# Side-chain preferences of a minibinder against a sigma-70 region 4 protein

A tryptophan lies among leucines and an isoleucine in the binding site of the target, an RNA polymerase sigma-70 region 4 domain-containing protein. This mostly helical site also includes several charged residues and the N-terminal loop. All structures and binding outcomes described here come from computational prediction, and none has been measured.

Target sequence: MMKELSRTQWENLIDEWILNQRDRALLKRRLLDGIIFEDLAEEFNLSVRQTKRIVAQCTEKLIRHL

Starting binder sequence: SEEERLIREIRQIARDAIRVAKEHPDDALEVLLKGVVNLHLNAQTPPGERARVALRLFRKLKPELEGVIKQAKAETGDNSDEDQ

A model of the two together, with the target as the first chain:
């Protein structure tokens, strides 16, 4: 049986370790709202490649601090 | 024991992330993150012990997992167009 973090708990985790405001928002949209990379890139005015890099770097950072 | 169960669950999460990395490399770290966070919440040990055990085991496995995930991403996405 699995429980999941609440949205607030996820946001607190992200805010604790991701200091850049743009990266926080981007990661929350990806992880919590499930936005595809192409739409995320448009929303944040980035290339798809850079969007994927930011998400991967931030996700790895969270994993490092668990 | 609870520690043995935790090790098995971490191994399964790692295998799932590696499998995803081969087909959907952009998602693999997210799968790993969600699995580890959910494991931490769903472990039957007390919160302090869960954090300590999970951190110890994760530190032993993390370099190998990150290496495998990064290799899979390099093979499929880093040097083509914008990752597809």
């Amino acid at each position: 049986m699995m429980k999941e973090l609440s949205r607030t708990q996820w946001e607190n985790l992200i805010d604790e370790w991701i200091l850049n405001q743009r990266d926080r928002a981007l990661l929350k949209r990806r992880l919590l709202d499930g936005i595809i990379f192409e739409d995320l890139a448009e929303e944040f005015n980035l290339s798809v490649r850079q969007t994927k890099r930011i998400v991967a770097q931030c996700t790895e950072k969270l994993i490092r601090h668990l | 024991s609870e520690e043995e169960r935790l090790i098995r669950e971490i191994r399964q999460i790692a295998r799932d992330a590696i499998r995803v990395a081969k087909e959907h490399p952009d998602d693999a770290l997210e799968v790993l993150l969600k699995g580890v966070v959910n494991l931490h919440l769903n472990a039957q040990t007390p919160p302090g012990e869960r954090a300590r055990v999970a951190l110890r085991l994760f530190r032993k496995l993390k370099p190998e997992l990150e290496g495998v995930i990064k290799q899979a991403k390099a093979e499929t996405g880093d040097n083509s167009d914008e990752d597809q």

The binder has 84 residues and initially meets the target mainly through helix 2, where L33, K34 and V37 rest against target W10. Each step makes replacements in the incumbent, the best design up to that point. Target residues are labelled as such throughout, and all others belong to the binder.

## The surface around target R30 and W10

Step 1 combines E30V and E66R. E30 forms a salt bridge with target R30 and touches target L31, while E66 lies against the like-charged target E60. The pair renders the binder less potent in predicted binding. The variant has no reliable placement on the target. Losing the salt bridge may outweigh any relief of repulsion at position 66, although the two effects are not separated.

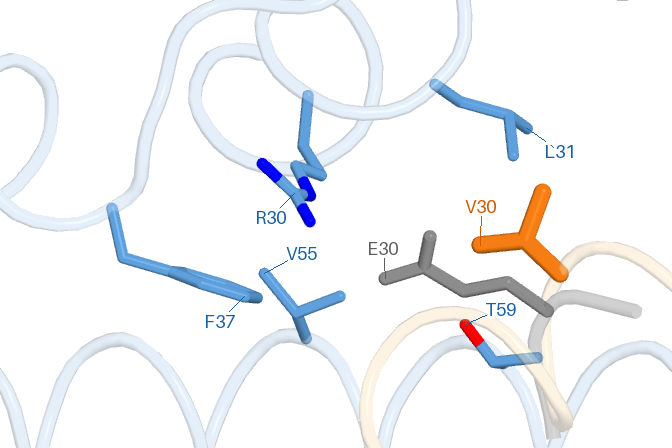
E30V is shown with the old side chain in gray, the new one in orange, and target residues, including R30, L31 and F37, in blue. The close-ups each come from a single predicted structure, whose polar contacts are dashed; only those that persist from model to model count as bonds in the text.

Step 2 introduces I10M in helix 1 and A72T in helix 3, where neither original residue has a steady target contact. Under this variant, interaction with the target is predicted to be favoured, and it becomes the incumbent. The new residues also lack steady contacts, but K62 leaves target R64 and forms a salt bridge with target E60. Any benefit appears to be indirect.

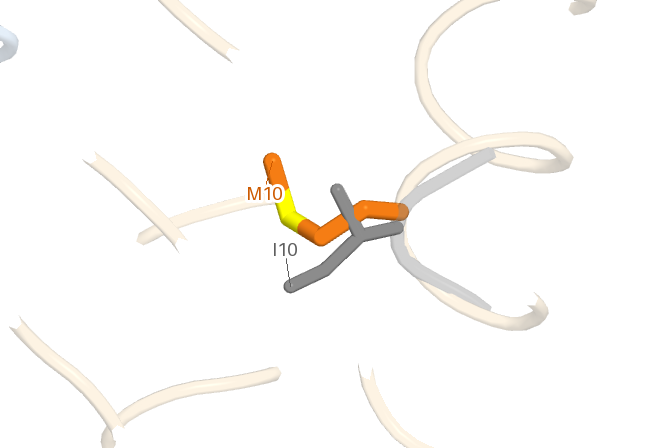
I10M is shown with no target residue close enough to be drawn.

Step 3 shortens two helix 2 side chains through E30D and L41V. E30 pairs with target R30, and L41 lies along target K3, E4 and L5. In modelled binding, the advantage goes to the incumbent. The variant's position is uncertain. Aspartate keeps the charge but may not reach the arginine as well, and valine may cover less of the target's loop.

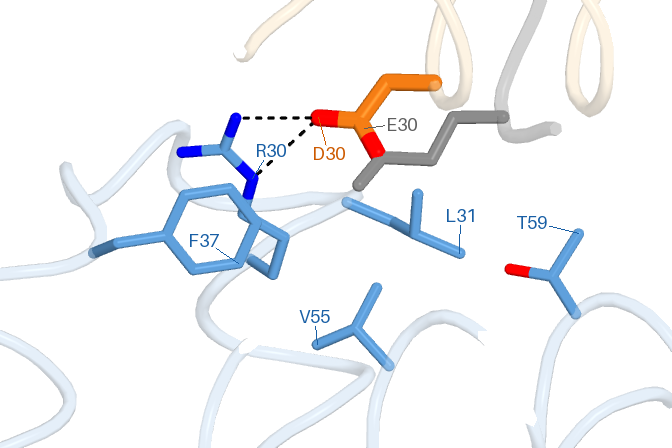
E30D is shown near target R30, L31 and F37.

Step 4 makes L29I and K62A. L29, in helix 2, rests on target A56 and T59, and K62, in helix 3, pairs with target E60. Assessed against the target, the variant shows a loss in predicted affinity. No dependable complex emerges. Alanine cannot keep the salt bridge, and β-branched isoleucine may fit the helix less well, so either could be responsible.

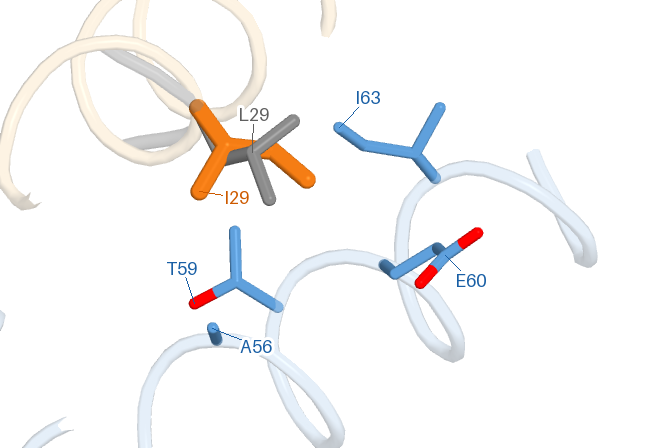
L29I is shown with target A56, T59, E60 and I63.

Step 5 joins L29M to E30R, changing the leucine on target A56 and T59 and the glutamate paired with target R30. Carrying both, the binder is expected to bind far worse than the incumbent. Its contacts cannot be assigned, but the charge reversal probably replaces attraction to target R30 with repulsion. The methionine's share is unknown.

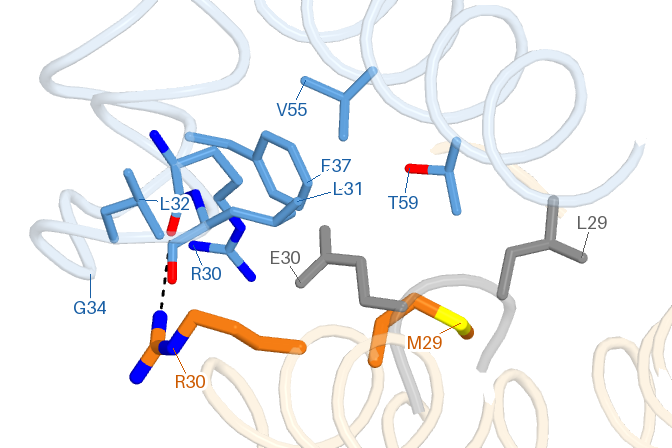
E30R and L29M are shown with target R30, L31, F37, V55 and T59.

Step 6 makes V37F and N79E. V37 sits among target L5, W10 and L66, whereas N79, in the C-terminal tail, has no lasting contact. These replacements leave the binder less potent in computed binding. The prediction settles on no clear arrangement. A phenyl ring may be too large for this hydrophobic patch, although an effect of the added tail charge cannot be excluded.

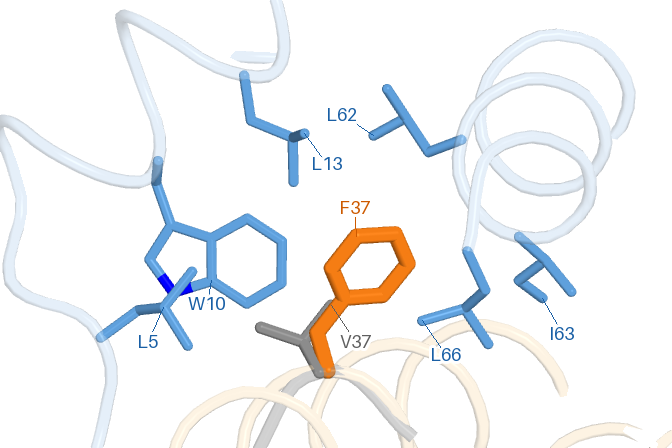
V37F is shown with target L5, W10, L62 and L66.

## The binder's tail and the face of helix 2

Step 7 changes two tail residues that lack steady contacts, through N79V and E82Q. Under this variant, the predicted interaction is essentially unaffected, and the incumbent stays. V79 only grazes target R49, as Q82 does target R53, and such marginal contacts presumably contribute little.

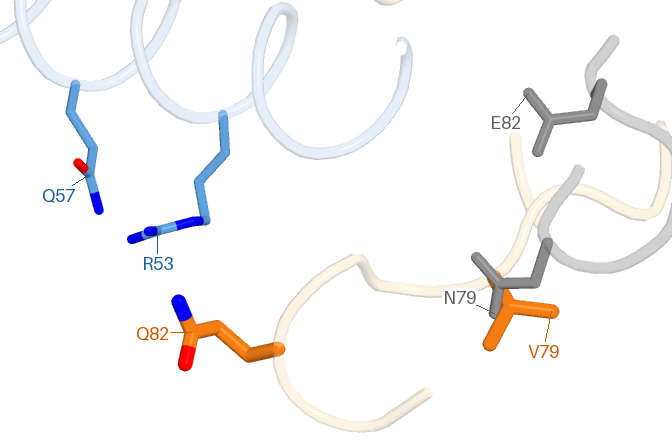
E82Q and N79V are shown with target R53 and Q57, with the old binder laid onto the new pose.

Step 8 combines I13L, at a helix 1 position with no regular target contact, and V37A, at the valine touching target L5, W10 and L66. Against the incumbent, the predicted advantage goes to the variant, and both replacements are kept. A37 retains the same partners, N38 gains a hydrogen bond to the backbone of target L5, and L39 meets target M2. A smaller residue may let helix 2 settle closer, which would fit the phenylalanine result, but L13 could also contribute.

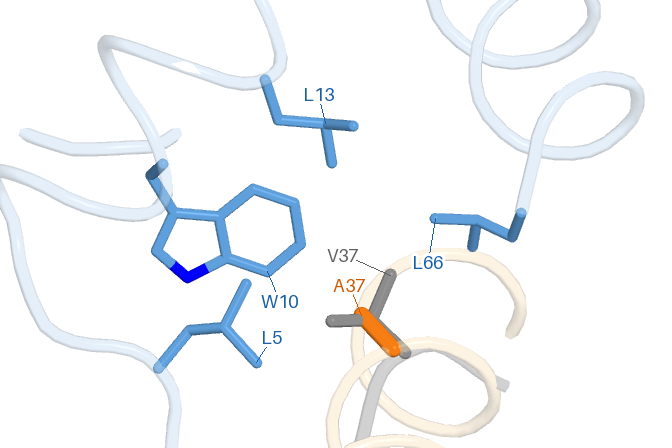
V37A is shown with target L5, W10, L13 and L66.

Step 9 reverses two charges with E30K and E82K. E30 bridges to target R30, and E82 now rests against target R49. The variant shows a large loss in computed affinity. It cannot be placed with confidence. Both lysines would face target arginines in the incumbent's arrangement, making repulsion a likely cause.

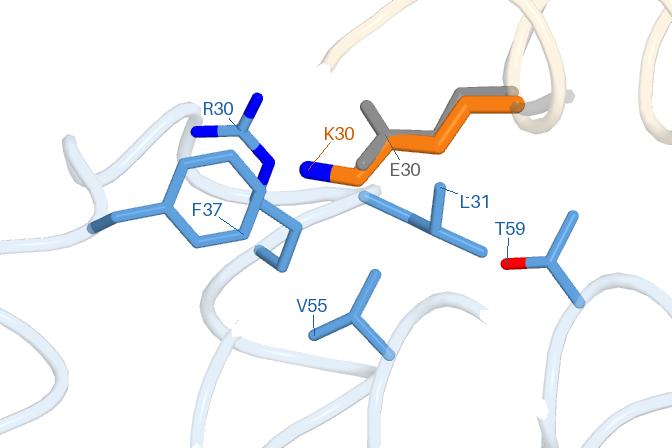
E30K is shown with target R30, L31 and F37, with the variant laid onto the earlier design's pose.

Step 10 installs E30R and L41R, replacing the partner of target R30 and the leucine along target K3, E4 and L5. With these arginines, the binder is predicted to bind far worse than the incumbent. No trustworthy pose results. Repulsion from target R30 would fit every variant with a positive residue at position 30, while the effect of L41R remains unresolved.

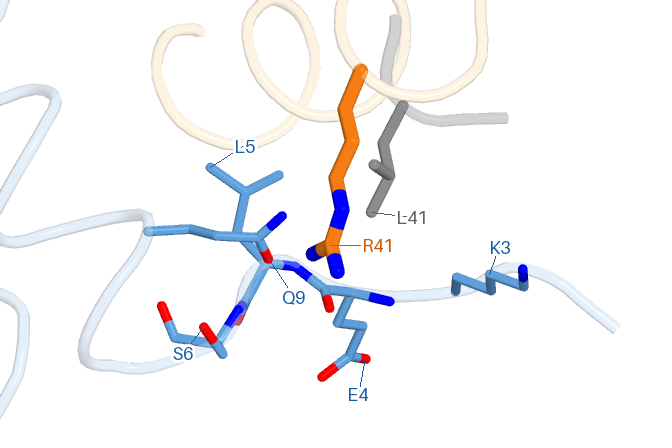
L41R is shown with target K3, E4, L5 and Q9, with the variant laid onto the earlier design's pose.

Step 11 makes V36A and L41Q in helix 2. V36 leans on target L66, and L41 covers target K3, E4 and L5. Together they render the binder more potent in modelled binding, giving a new incumbent. A36 only brushes target L66, while Q41 stays against target L5 and hydrogen-bonds to its backbone and to target Q9. K34 also gains a hydrogen bond to the backbone of target L31. Glutamine's neutral amide can both donate and accept hydrogen bonds, which may suit this polar edge better than leucine, valine or arginine, though its effect is not isolated.

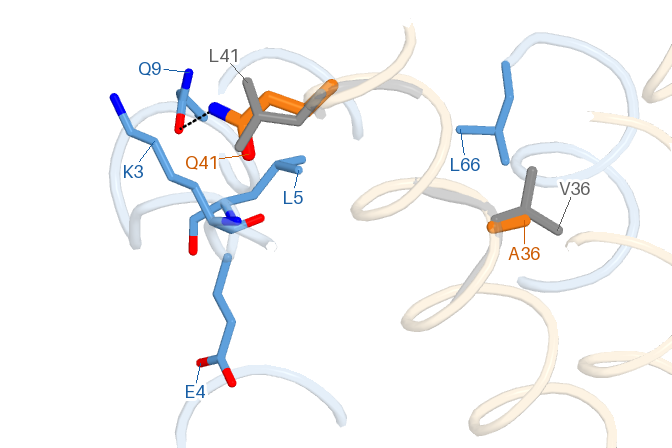
L41Q and V36A are shown with target K3, E4, L5, Q9 and L66.

Step 12 pairs E30D with E82P. E30 still contacts target R30 and L31, while E82 scarcely reaches target R49. Under this variant, interaction is predicted to be strongly disfavoured. The bound geometry is again undefined. Both aspartate variants fare poorly, suggesting that length matters alongside charge at position 30, although proline may add its own penalty.

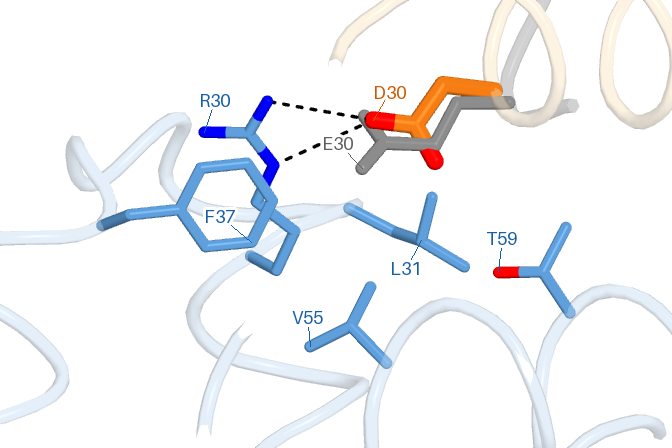
E30D is shown with target R30, L31, V55 and T59.

## The target's N-terminal loop and C-terminal helix

Step 13 introduces G35A in helix 2 and F58V in helix 3. G35 has no steady target contact, whereas F58 lies against target E60, I63 and R64. In predicted binding, the variant holds a large advantage over the incumbent and succeeds it. A35 makes no lasting contact and V58 merely skims target L66, but the whole binder shifts. Helix 1 now engages the N-terminal loop: L6 meets target M1, M10 meets target M2, and E9 hydrogen-bonds to the backbone of target M2. D26 stops resting on target F37 and K52, and L29 leaves target T59. Alanine may stabilise helix 2, and removing the ring may allow the shift, but neither can be credited alone.

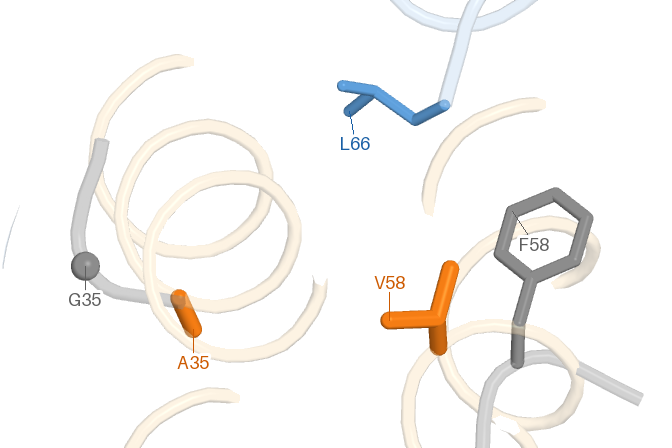
F58V and G35A are shown with target L66, with the old binder laid onto the new pose.

Step 14 makes P47S and E82D, at loop positions without stable target contacts. Assessed against the target, the variant loses predicted affinity. Neither new residue engages the target, yet the binder moves. D26 and L29 recover their earlier contacts, while E9, M10 and L13 lose target M2. Proline's rigidity may help orient the helices, but local contacts do not explain the movement.

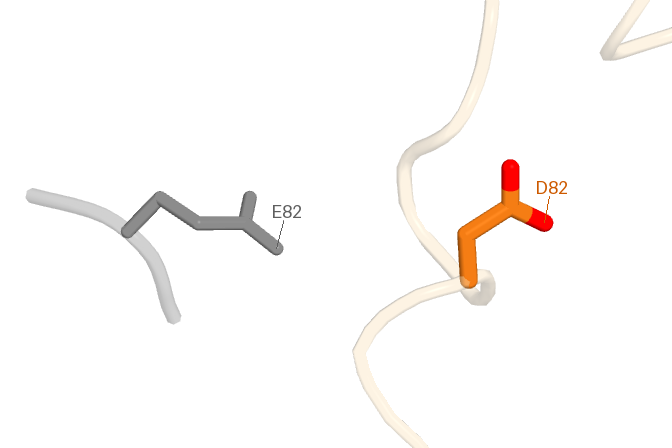
E82D is shown with the old binder laid onto the new pose and no target residue close enough to be drawn.

Step 15 combines N38T with E82D. N38 touches target E4 and hydrogen-bonds to the backbone of target L5, while E82 has no steady partner. Carrying these replacements, the binder is expected to bind much like the incumbent, which is retained. T38 makes only glancing contact with the N-terminal loop, and D82 forms a salt bridge with target R49. The new bridge may offset the lost hydrogen bond.

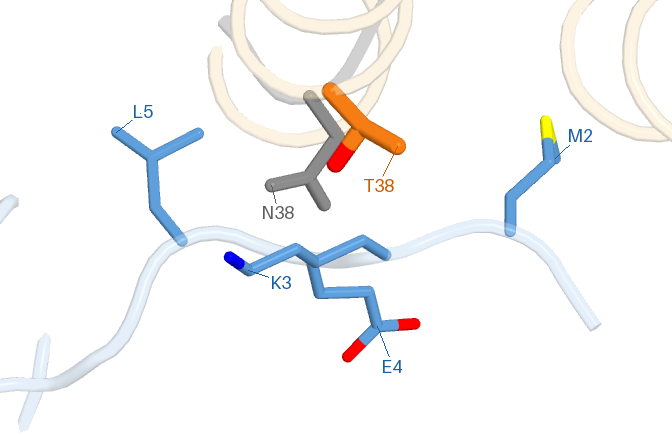
N38T is shown with target M2, K3, E4 and L5.

Step 16 couples K22E, at a helix 1 position without steady contact, to N38T, again replacing the asparagine bonded to target L5. This combination renders the binder far less potent in predicted binding. The pose changes, with T38 against target M2 and L33 against target I63, while L6, E9 and M10 lose contacts with target M1 and M2. Because N38T is tolerated in step 15, the difference may reflect K22E, the absence of a compensating D82, or both.

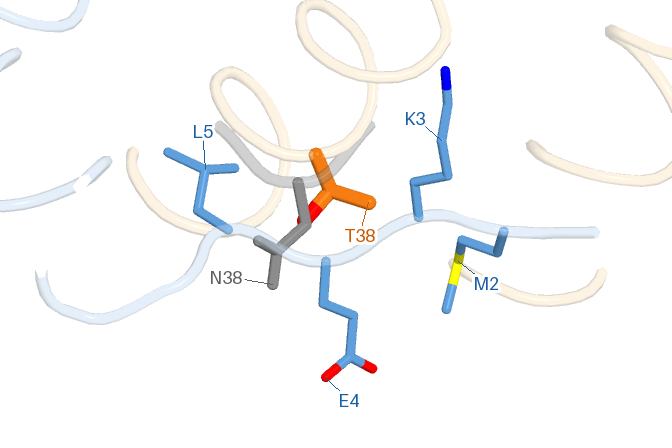
N38T is shown beside target residues M2 to L5.

## The binder's tail near target R49 and R53

Step 17 makes R11E and N79S. R11, in helix 1, has no persistent target contact, and N79 now lies against target R49. Under this variant, the modelled interaction is about the same, so the incumbent remains. Neither new residue holds a contact, suggesting that the one made by N79 is dispensable.

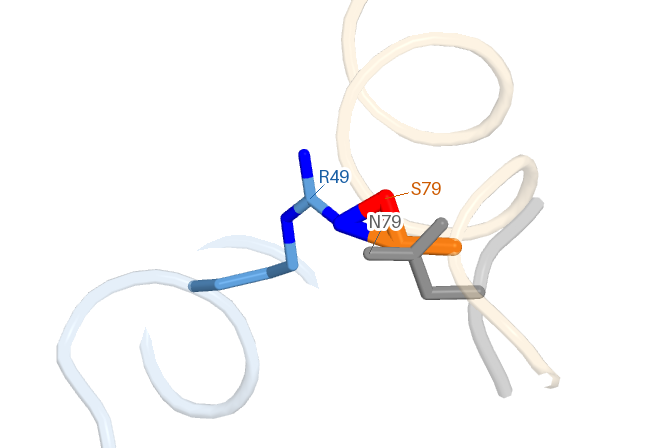
N79S is shown with target R49.

Step 18 introduces E66L and G77M. E66 lightly touches target I63, and G77, in the tail, just reaches target R49 and R53. In computed binding, the incumbent holds a large advantage. Neither hydrophobic side chain finds a steady partner, and the binder shifts, regaining the earlier D26 and L29 contacts while E9, M10 and L13 release target M2. Losing this grip is a plausible cause, as in step 14, but which replacement triggers it is unclear.

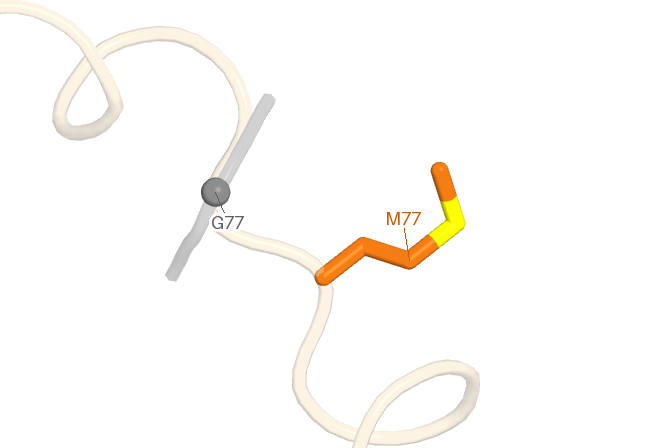
G77M is shown with the old binder laid onto the new pose and no target residue near enough to be drawn.

## The whole interface

The best design is that of step 13, which carries I10M, I13L, G35A, V36A, V37A, L41Q, F58V and A72T. It is predicted to bind far better than the starting design, and its interface is modelled with confidence.

Final binder sequence: SEEERLIREMRQLARDAIRVAKEHPDDALEVLLKAAANLHQNAQTPPGERARVALRLVRKLKPELEGVIKQTKAETGDNSDEDQ

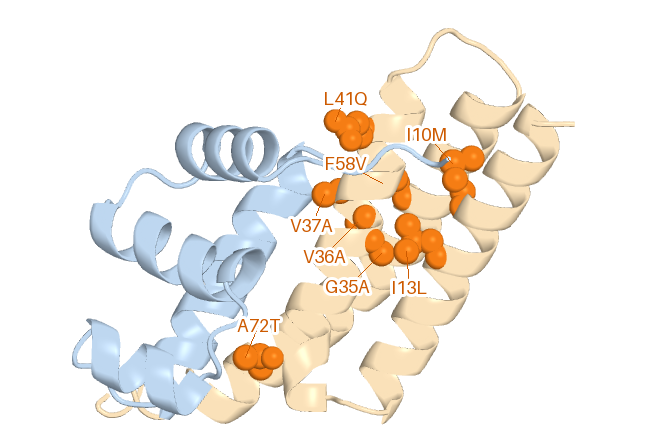
The final complex is shown with the target in pale blue, the binder in pale orange, and side chains that differ from the start as orange spheres.

The predictions favour a helix 2 with a compact hydrophobic centre: L33 and a small A37 against target W10, with L29 on target V55 and A56. On one side, they favour acidic residues facing target R30, especially glutamate at position 30. Every variant that replaces it fares worse, always by a wide margin when the charge is reversed, although each carries a second replacement. On the other side, they favour the amides N38, Q41 and N42, which hydrogen-bond to the target's N-terminal backbone or to target Q9.

The favoured pose also brings hydrophobic L6, M10 and L13 onto target M2 and lays helix 3 along the target's C-terminal helix, with L65 on target I63, I69 on target T59 and K73 paired with target E60. This pose appears with alanine at position 35 and valine at 58, and tail contacts seem secondary. The paired results argue against a positive or shortened side chain at position 30, a bulky ring at 37, and changes, even distant ones, that draw helix 1 away from the target's N-terminus.